# A helical minibinder against a Bacillota DNA ligase

The starting design was an 88-residue minibinder that laid its first two helices and an acidic tail against a largely helical surface of a DNA ligase from Bacillota. All structures and outcomes described here were computed predictions, not measurements.

Target sequence: MFRGEKIVFTGKLDTLSRKQAQDLVSALGGKPQAAVTKDTTILVIGKATISLFQEDSRSLKMQKVEALQEEGQAISVLSEKAFLEQVSAHLNQVVGMMKVNGK

Starting binder sequence: SEERRRRRRMIRRLIVLLLQIILRQGYDPEKMVIFLKMTKDALDALMNGDDEAAEELLEILSELMGKDIEELKREGEKKWPDDDDEED

Modelled complex:
Amino acid sequence: MFRGEKIVFTGKLDTLSRKQAQDLVSALGGKPQAAVTKDTTILVIGKATISLFQEDSRSLKMQKVEALQEEGQAISVLSEKAFLEQVSAHLNQVVGMMKVNGK
Amino acid sequence: SEERRRRRRMIRRLIVLLLQIILRQGYDPEKMVIFLKMTKDALDALMNGDDEAAEELLEILSELMGKDIEELKREGEKKWPDDDDEED
Repeated sequence: MFRGEKIVFTGKLDTLSRKQAQDLVSALGGKPQAAVTKDTTILVIGKATISLFQEDSRSLKMQKVEALQEEGQAISVLSEKAFLEQVSAHLNQVVGMMKVNGK
Repeated sequence: SEERRRRRRMIRRLIVLLLQIILRQGYDPEKMVIFLKMTKDALDALMNGDDEAAEELLEILSELMGKDIEELKREGEKKWPDDDDEED
């Protein structure tokens, strides 16, 4: 279940658009965020656009996540594939909850 | 690139169907279980590169939910146009 997960996306995703990914997170009970905060629990990274004059193509969001991790914040960094695998697992959880809770 | 665009269009249909399942009331719990399981199976097929299996599952799911395939394509294109991505 994505409940309690606060998820930020950065970079260009291969399979999903940014909006598709955010709408999917919302539908599954998570909270998509536009920016990394002290509540962020997951960063999903896509491809970075490499600048001709930069040695490091990390996004500003990734840099902020790294800083927060050094401060002790528990943030998982996922590829798009790993994110989609969690969506698949989450669908199994939603099915189970619908059978029991009856609300 | 062409395969990538086709997969994005299948994902659009999948997400439209999933949102309709999750956000709507009106399906009984037994049908909701079936619809969610088929959605998961289609997503798994896409992740494994089995585009033919994914398309078949999405087609069957659309029929079971009473959705017109052409309407689903139009909804997906309206909600998520091909060129809507931005880098931050």

On binder helix 1, Leu18 rested against target Leu91, and Leu19 and Ile22 against target Ala27. Helix 2 ran along the target from Leu84 to Lys99. In the binder's tail, Trp80 lay across target Lys19, Gln20 and Asp23, while Asp88 formed salt bridges with target Arg18 and Lys61. Each variant introduced substitutions into the running best binder.

## Helix 2 and the tail

K40Q+L43E was predicted to destabilize the complex severely. On binder helix 2, Lys40 had lain against target Ser88, Leu91 and Asn92, and Leu43 against target Val87 and Ser88. The variant could not be placed reliably. A carboxylate beside a nonpolar patch may have been costly, but neither substitution was tested alone.

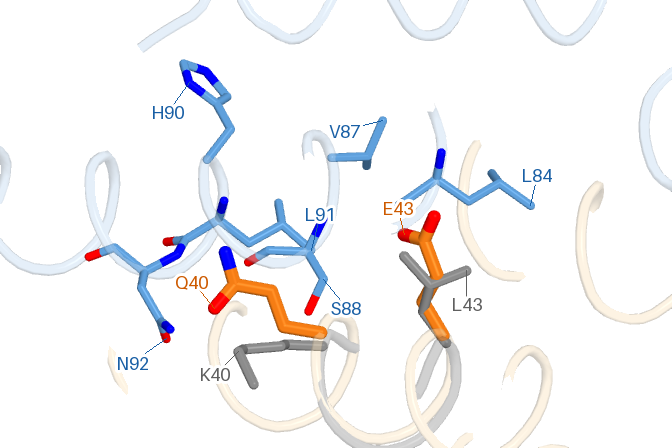
K40Q+L43E is overlaid on the earlier pose, with old side chains gray, new ones orange, and target residues, including Val87, Ser88 and Leu91, blue. Each close-up shows one of several predicted models, with close polar atoms joined by dashes; the discussion ignores those that don't recur across predictions.

W80F also brought a large predicted destabilization. The binder's tryptophan had covered target Lys19 and Gln20 and hydrogen-bonded to target Asp23. Phenylalanine is smaller and lacks the indole NH, so lost coverage and bonding were plausible causes, although no dependable pose emerged to confirm them.

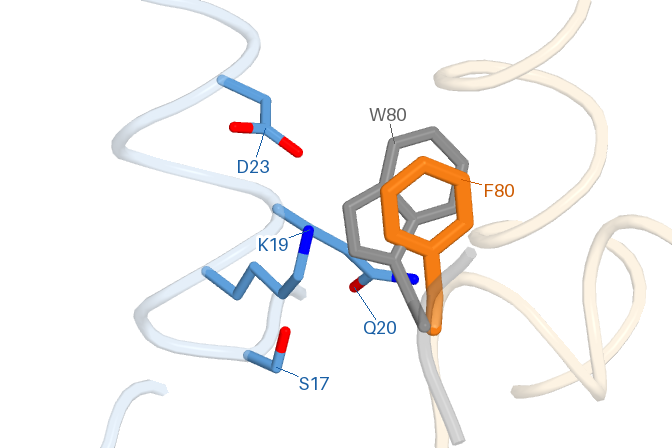
W80F is shown beside target Lys19, Gln20 and Asp23.

E87D was predicted to stabilize the complex and became the running best. Both acids only grazed target Arg18, so this tail contact did not explain the gain. The pose shifted, however: binder Arg12 settled against target Thr15 and Leu16 and hydrogen-bonded to the Thr15 backbone, while binder Met47 left target Glu85. The benefit may have been indirect.

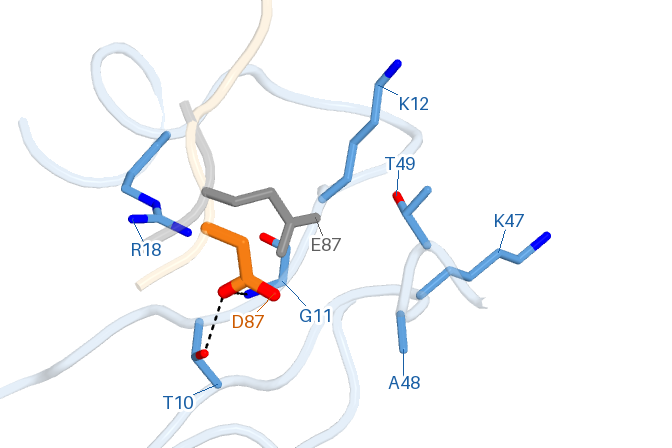
E87D appears with target Thr10, Gly11, Lys12 and Arg18.

## Along helices 1 and 2

R8V+Y27W destabilized the modelled complex and was dropped. Neither binder position, one in helix 1 and one in the following loop, held a consistent target contact before or after. Binder Asp85 lost its packing against target Ser17, but the contacts offered no direct link to either substitution.

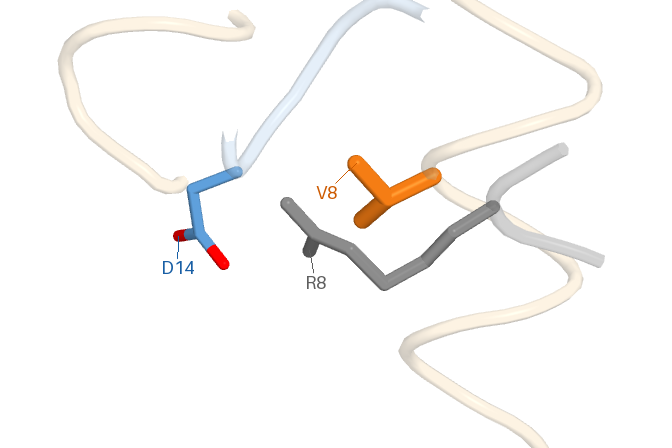
R8V is shown with target Asp14.

With Q20M+D44Y, the complex was predicted to be greatly stabilized, and both substitutions were carried forward. Binder Gln20 had only brushed target Asp23 and Ala27, whereas methionine packed against Asp23. Binder Asp44 had been making a glancing contact with target Ser88, and tyrosine both covered and hydrogen-bonded to it. Binder Val16 also gained target Leu16 and Gln20, while binder Arg12 released target Thr15. Less polar side chains may have seated the two helices more snugly.

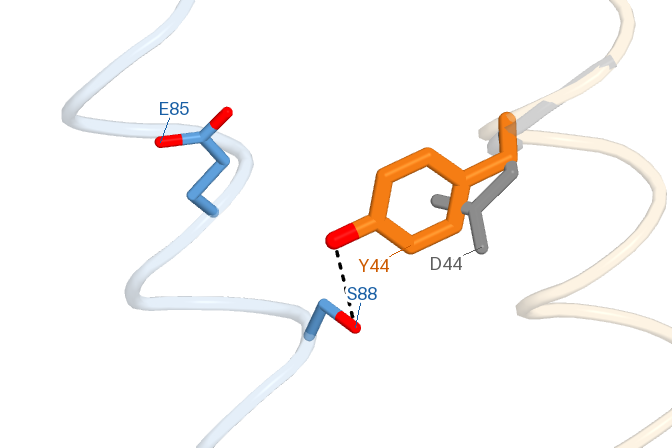
D44Y is shown beside target Glu85 and Ser88.

## The acidic tail

D88N was predicted to destabilize the complex sharply. The binder's terminal aspartate now only skimmed target Arg18 and Lys61, and asparagine kept no lasting contact. Since the two side chains are similar in size, the result suggested that negative charge mattered near these basic residues even without close pairing.

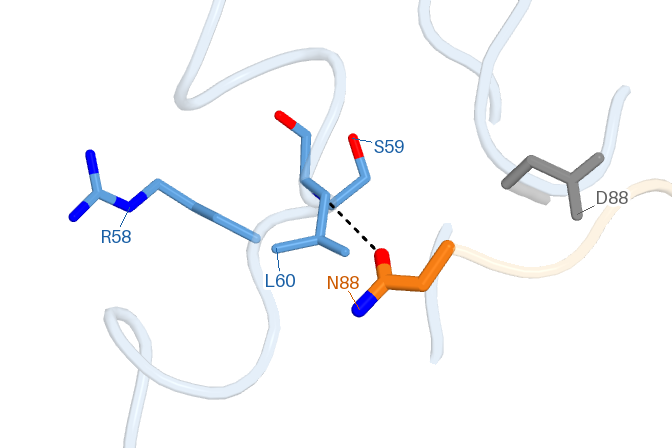
D88N appears with target Arg58, Ser59 and Leu60, with the old binder overlaid on the new pose.

For D85E, the prediction was a destabilized complex. Binder Asp85 had nestled against target Ser17 and Arg18 and hydrogen-bonded to the Arg18 backbone. Glutamate kept the charge but lost these contacts, although binder Asp88 gained a bond to the backbone of target Gly11. The extra methylene probably fitted the site less well.

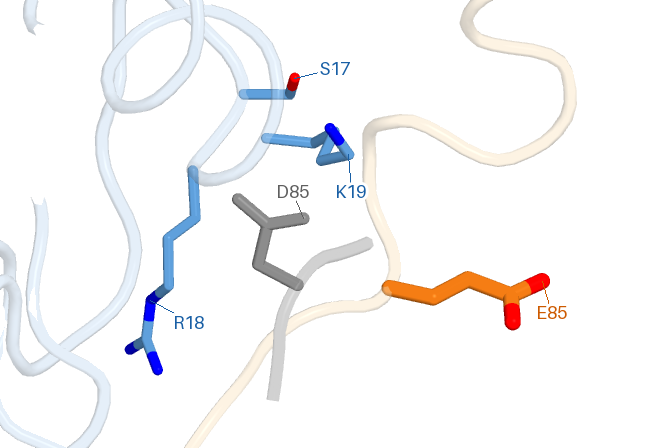
D85E is shown beside target Ser17, Arg18 and Lys19.

## The central helical contacts

The reversion M20Q was predicted to destabilize the complex greatly. Binder Met20 had packed against target Asp23, and restoring glutamine left no trustworthy pose. Binder Tyr44 was therefore insufficient alone for the earlier gain. Because glutamine had been tolerated alongside binder Asp44, the need for methionine appeared to depend on context.

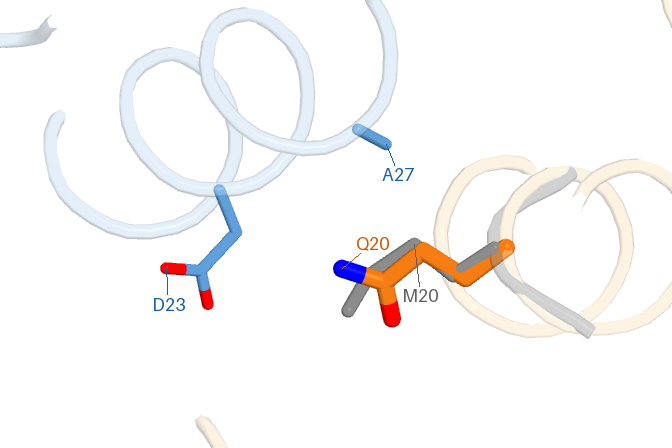
M20Q is shown with target Asp23 and Ala27.

L36E+E86S strongly destabilized the computed complex. Binder Leu36 had rested on target Val94 and Val95, whereas glutamate met target Leu91, bringing charge to a nonpolar surface. In the tail, serine lost the bond from the binder's Glu86 backbone to target Arg18. Among other rearrangements, binder Val33 left target Val95 and Lys99. Either substitution could have contributed.

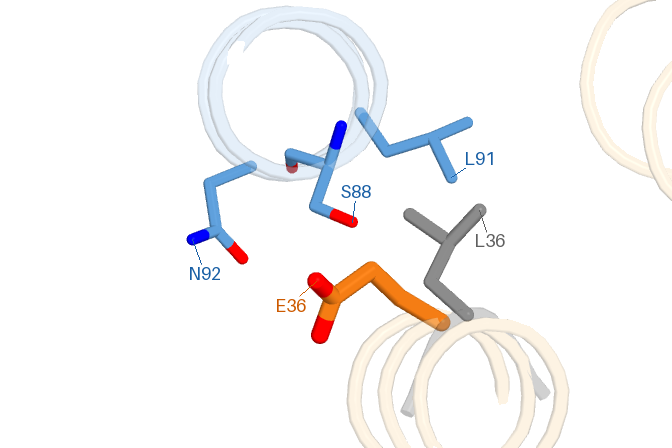
L36E appears with target Ser88, Leu91 and Asn92, with the old binder overlaid on the new pose.

P29R+L36V was predicted to stabilize the complex, giving a new running best. Binder Arg29 lay against target Met98, as proline had, and binder Val36 contacted target Leu91 and Val95 instead of Val94 and Val95. Binder Leu23 and Lys40 gained target Leu91, and binder Leu43 gained target Leu84, although binder Met20 left target Asp23 and binder Val33 left target Lys99. The smaller valine may have allowed closer packing, but its effect could not be separated from that of replacing proline.

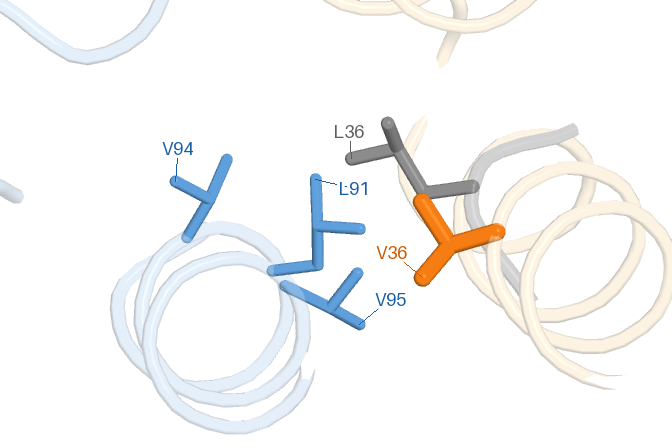
L36V is shown beside target Leu91, Val94 and Val95.

## The loops and the edge of helix 1

G26P+D87E left predicted stability about the same and was not kept. Proline lost binder Gly26's faint contact with target Lys103. Binder Asp87 by now formed a salt bridge with target Arg18, which glutamate only grazed. New contacts may have compensated, including hydrogen bonds from binder Lys40 to target Ser88 and from binder Tyr44 to target Glu85.

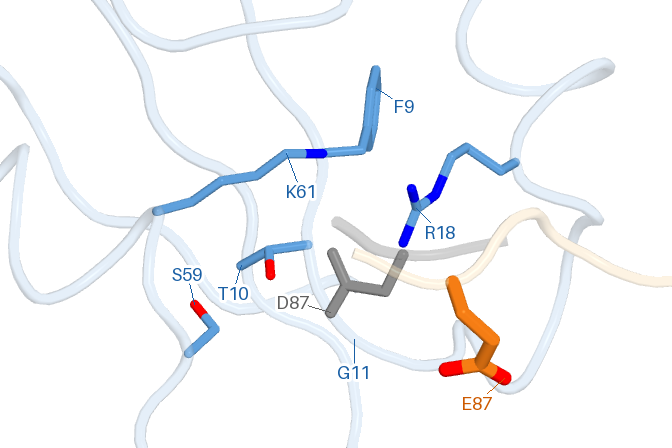
D87E appears with target Thr10, Arg18 and Lys61.

D85Q was predicted neither to stabilize nor to destabilize the complex appreciably, so aspartate stayed. Glutamine gave up the hydrogen bond to the target's Arg18 backbone and found no steady replacement. That bond thus seemed dispensable here, a caution against blaming its loss alone for the D85E result in an earlier background.

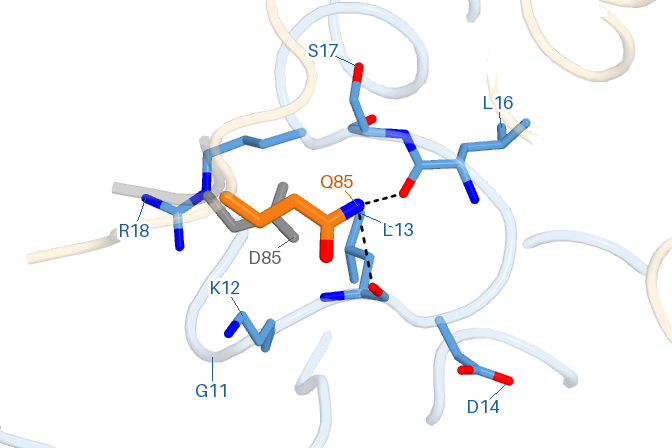
D85Q is shown near target Leu16, Ser17 and Arg18.

R13L was predicted to destabilize the complex. Binder Arg13, on helix 1, had made only a marginal contact with target Gln20, and leucine made none that persisted. Binder Val16 also lost target Gln20, and binder Met47 lost target Thr15, suggesting an effect on how the helices sat.

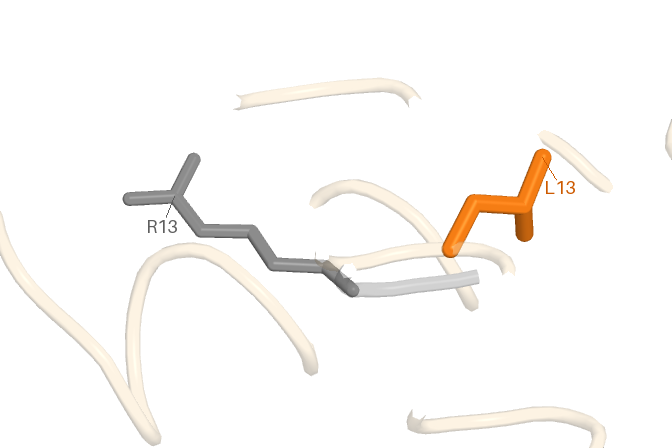
R13L is shown with the old binder overlaid on the new pose.

R13Y likewise destabilized the modelled complex. Tyrosine brushed target Gln20 much as arginine had. Despite some gains elsewhere, binder Arg12, Val16 and Lys40 lost their packing against target Gln20, Leu16 and Ser88, respectively. As both uncharged replacements fared worse, arginine's charge or polarity may have supported the interface indirectly.

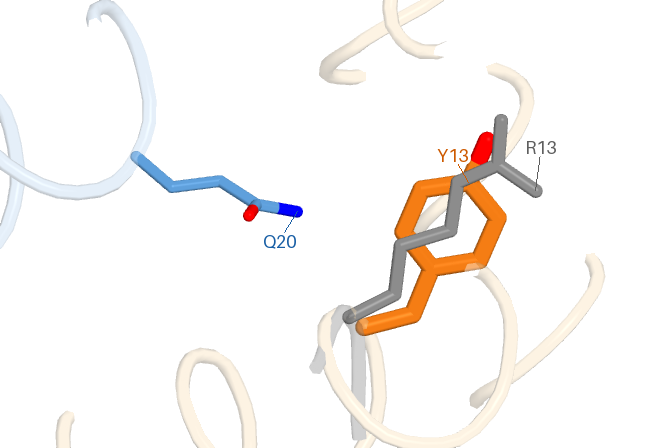
R13Y is shown beside target Gln20.

G26A made essentially no difference to predicted stability, and glycine was retained. Like proline, alanine lost the light touch on target Lys103, so this binder loop position seemed to contribute little to the interface.

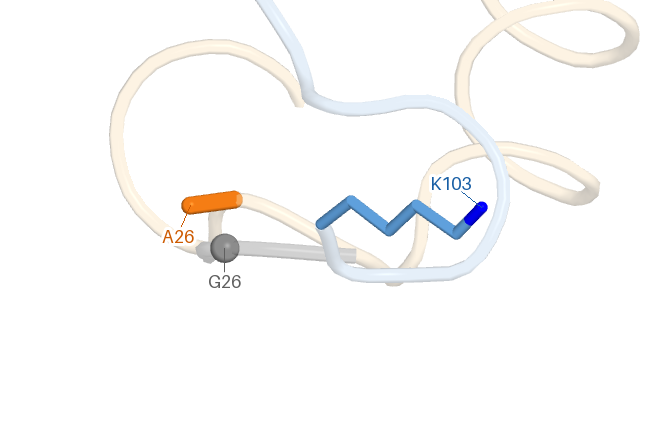
G26A is shown with target Lys103.

## Around target Leu24 and Leu91

A large destabilization of the complex was predicted for K40F+W80K. Binder Phe40 spread over target Leu24, Leu84, Val87, Ser88 and Leu91 but lacked lysine's hydrogen bond to target Asn92. Binder Lys80 bonded to the backbone of target Asp14, abandoning tryptophan's site at target Lys19, Gln20 and Asp23. The pose moved, and binder Arg12 and Val16 left target Gln20. Given W80F, losing tryptophan was a plausible cause, though the pair could not establish it.

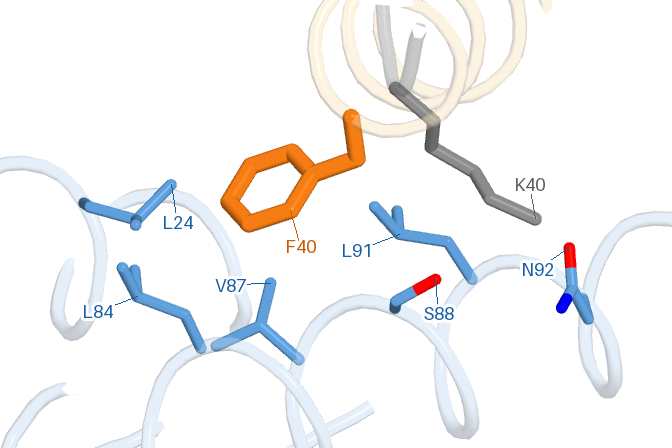
K40F appears among target Leu24, Leu84, Val87, Ser88, Leu91 and Asn92.

L19P was predicted to destabilize the complex severely. Binder Leu19 had packed against target Leu24 and Leu91, and the variant had no reliable placement. Proline lacks both leucine's reach and the backbone NH needed for helical hydrogen bonding, so it probably distorted helix 1 as well as removing a hydrophobic contact.

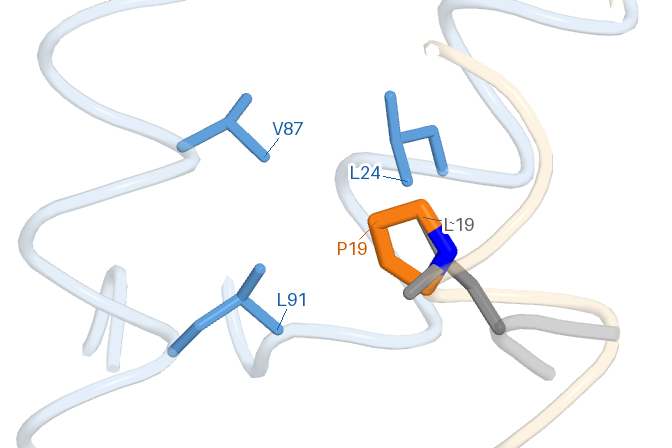
L19P is shown beside target Leu24, Val87 and Leu91.

## The interface as a whole

The overall best design carried Q20M+P29R+L36V+D44Y+E87D. Its interface was modelled with confidence, and its complex was predicted to be far more stable than the starting one.

Final binder sequence: SEERRRRRRMIRRLIVLLLMIILRQGYDREKMVIFVKMTKDALYALMNGDDEAAEELLEILSELMGKDIEELKREGEKKWPDDDDEDD

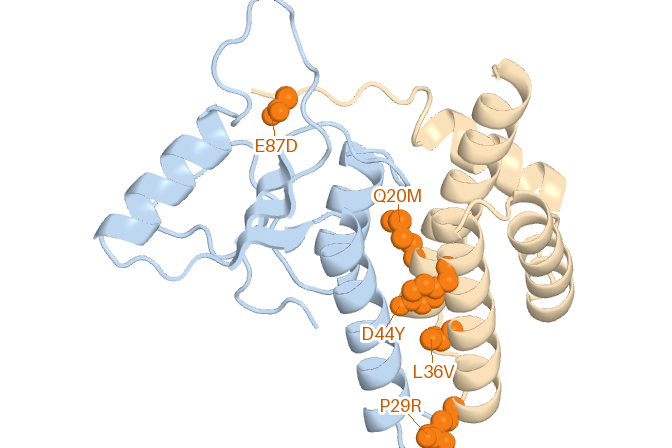
The final complex is shown with the target pale blue, the binder pale orange, and side chains differing from the start as orange spheres.

The predictions favored a nonpolar center, with binder Leu19, Leu23 and Val36 gathered around target Leu91, and binder Leu43 and Met47 against target Leu84. Beside it, they favored side chains that combine packing surface with a polar group: Lys40 at target Ser88 and Asn92, Tyr44 at target Ser88, and especially Trp80 at target Lys19, Gln20 and Asp23. Binder Arg12 and Val16 covered target Leu16 and Gln20. Binder Met20 was preferred alongside Tyr44, and Arg13 over uncharged replacements, although neither made a firm contact in the final model.

In the tail, the predictions favored acidic residues near target Arg18, most clearly binder Asp88, while the preferences for Asp85 and Asp87 varied with the substitution and its background. They disfavored neutralizing binder Asp88, replacing Trp80 and putting proline at position 19. Less certainly, because those substitutions came in pairs, they also disfavored glutamate at binder positions 36 and 43, facing the target's hydrophobic surface.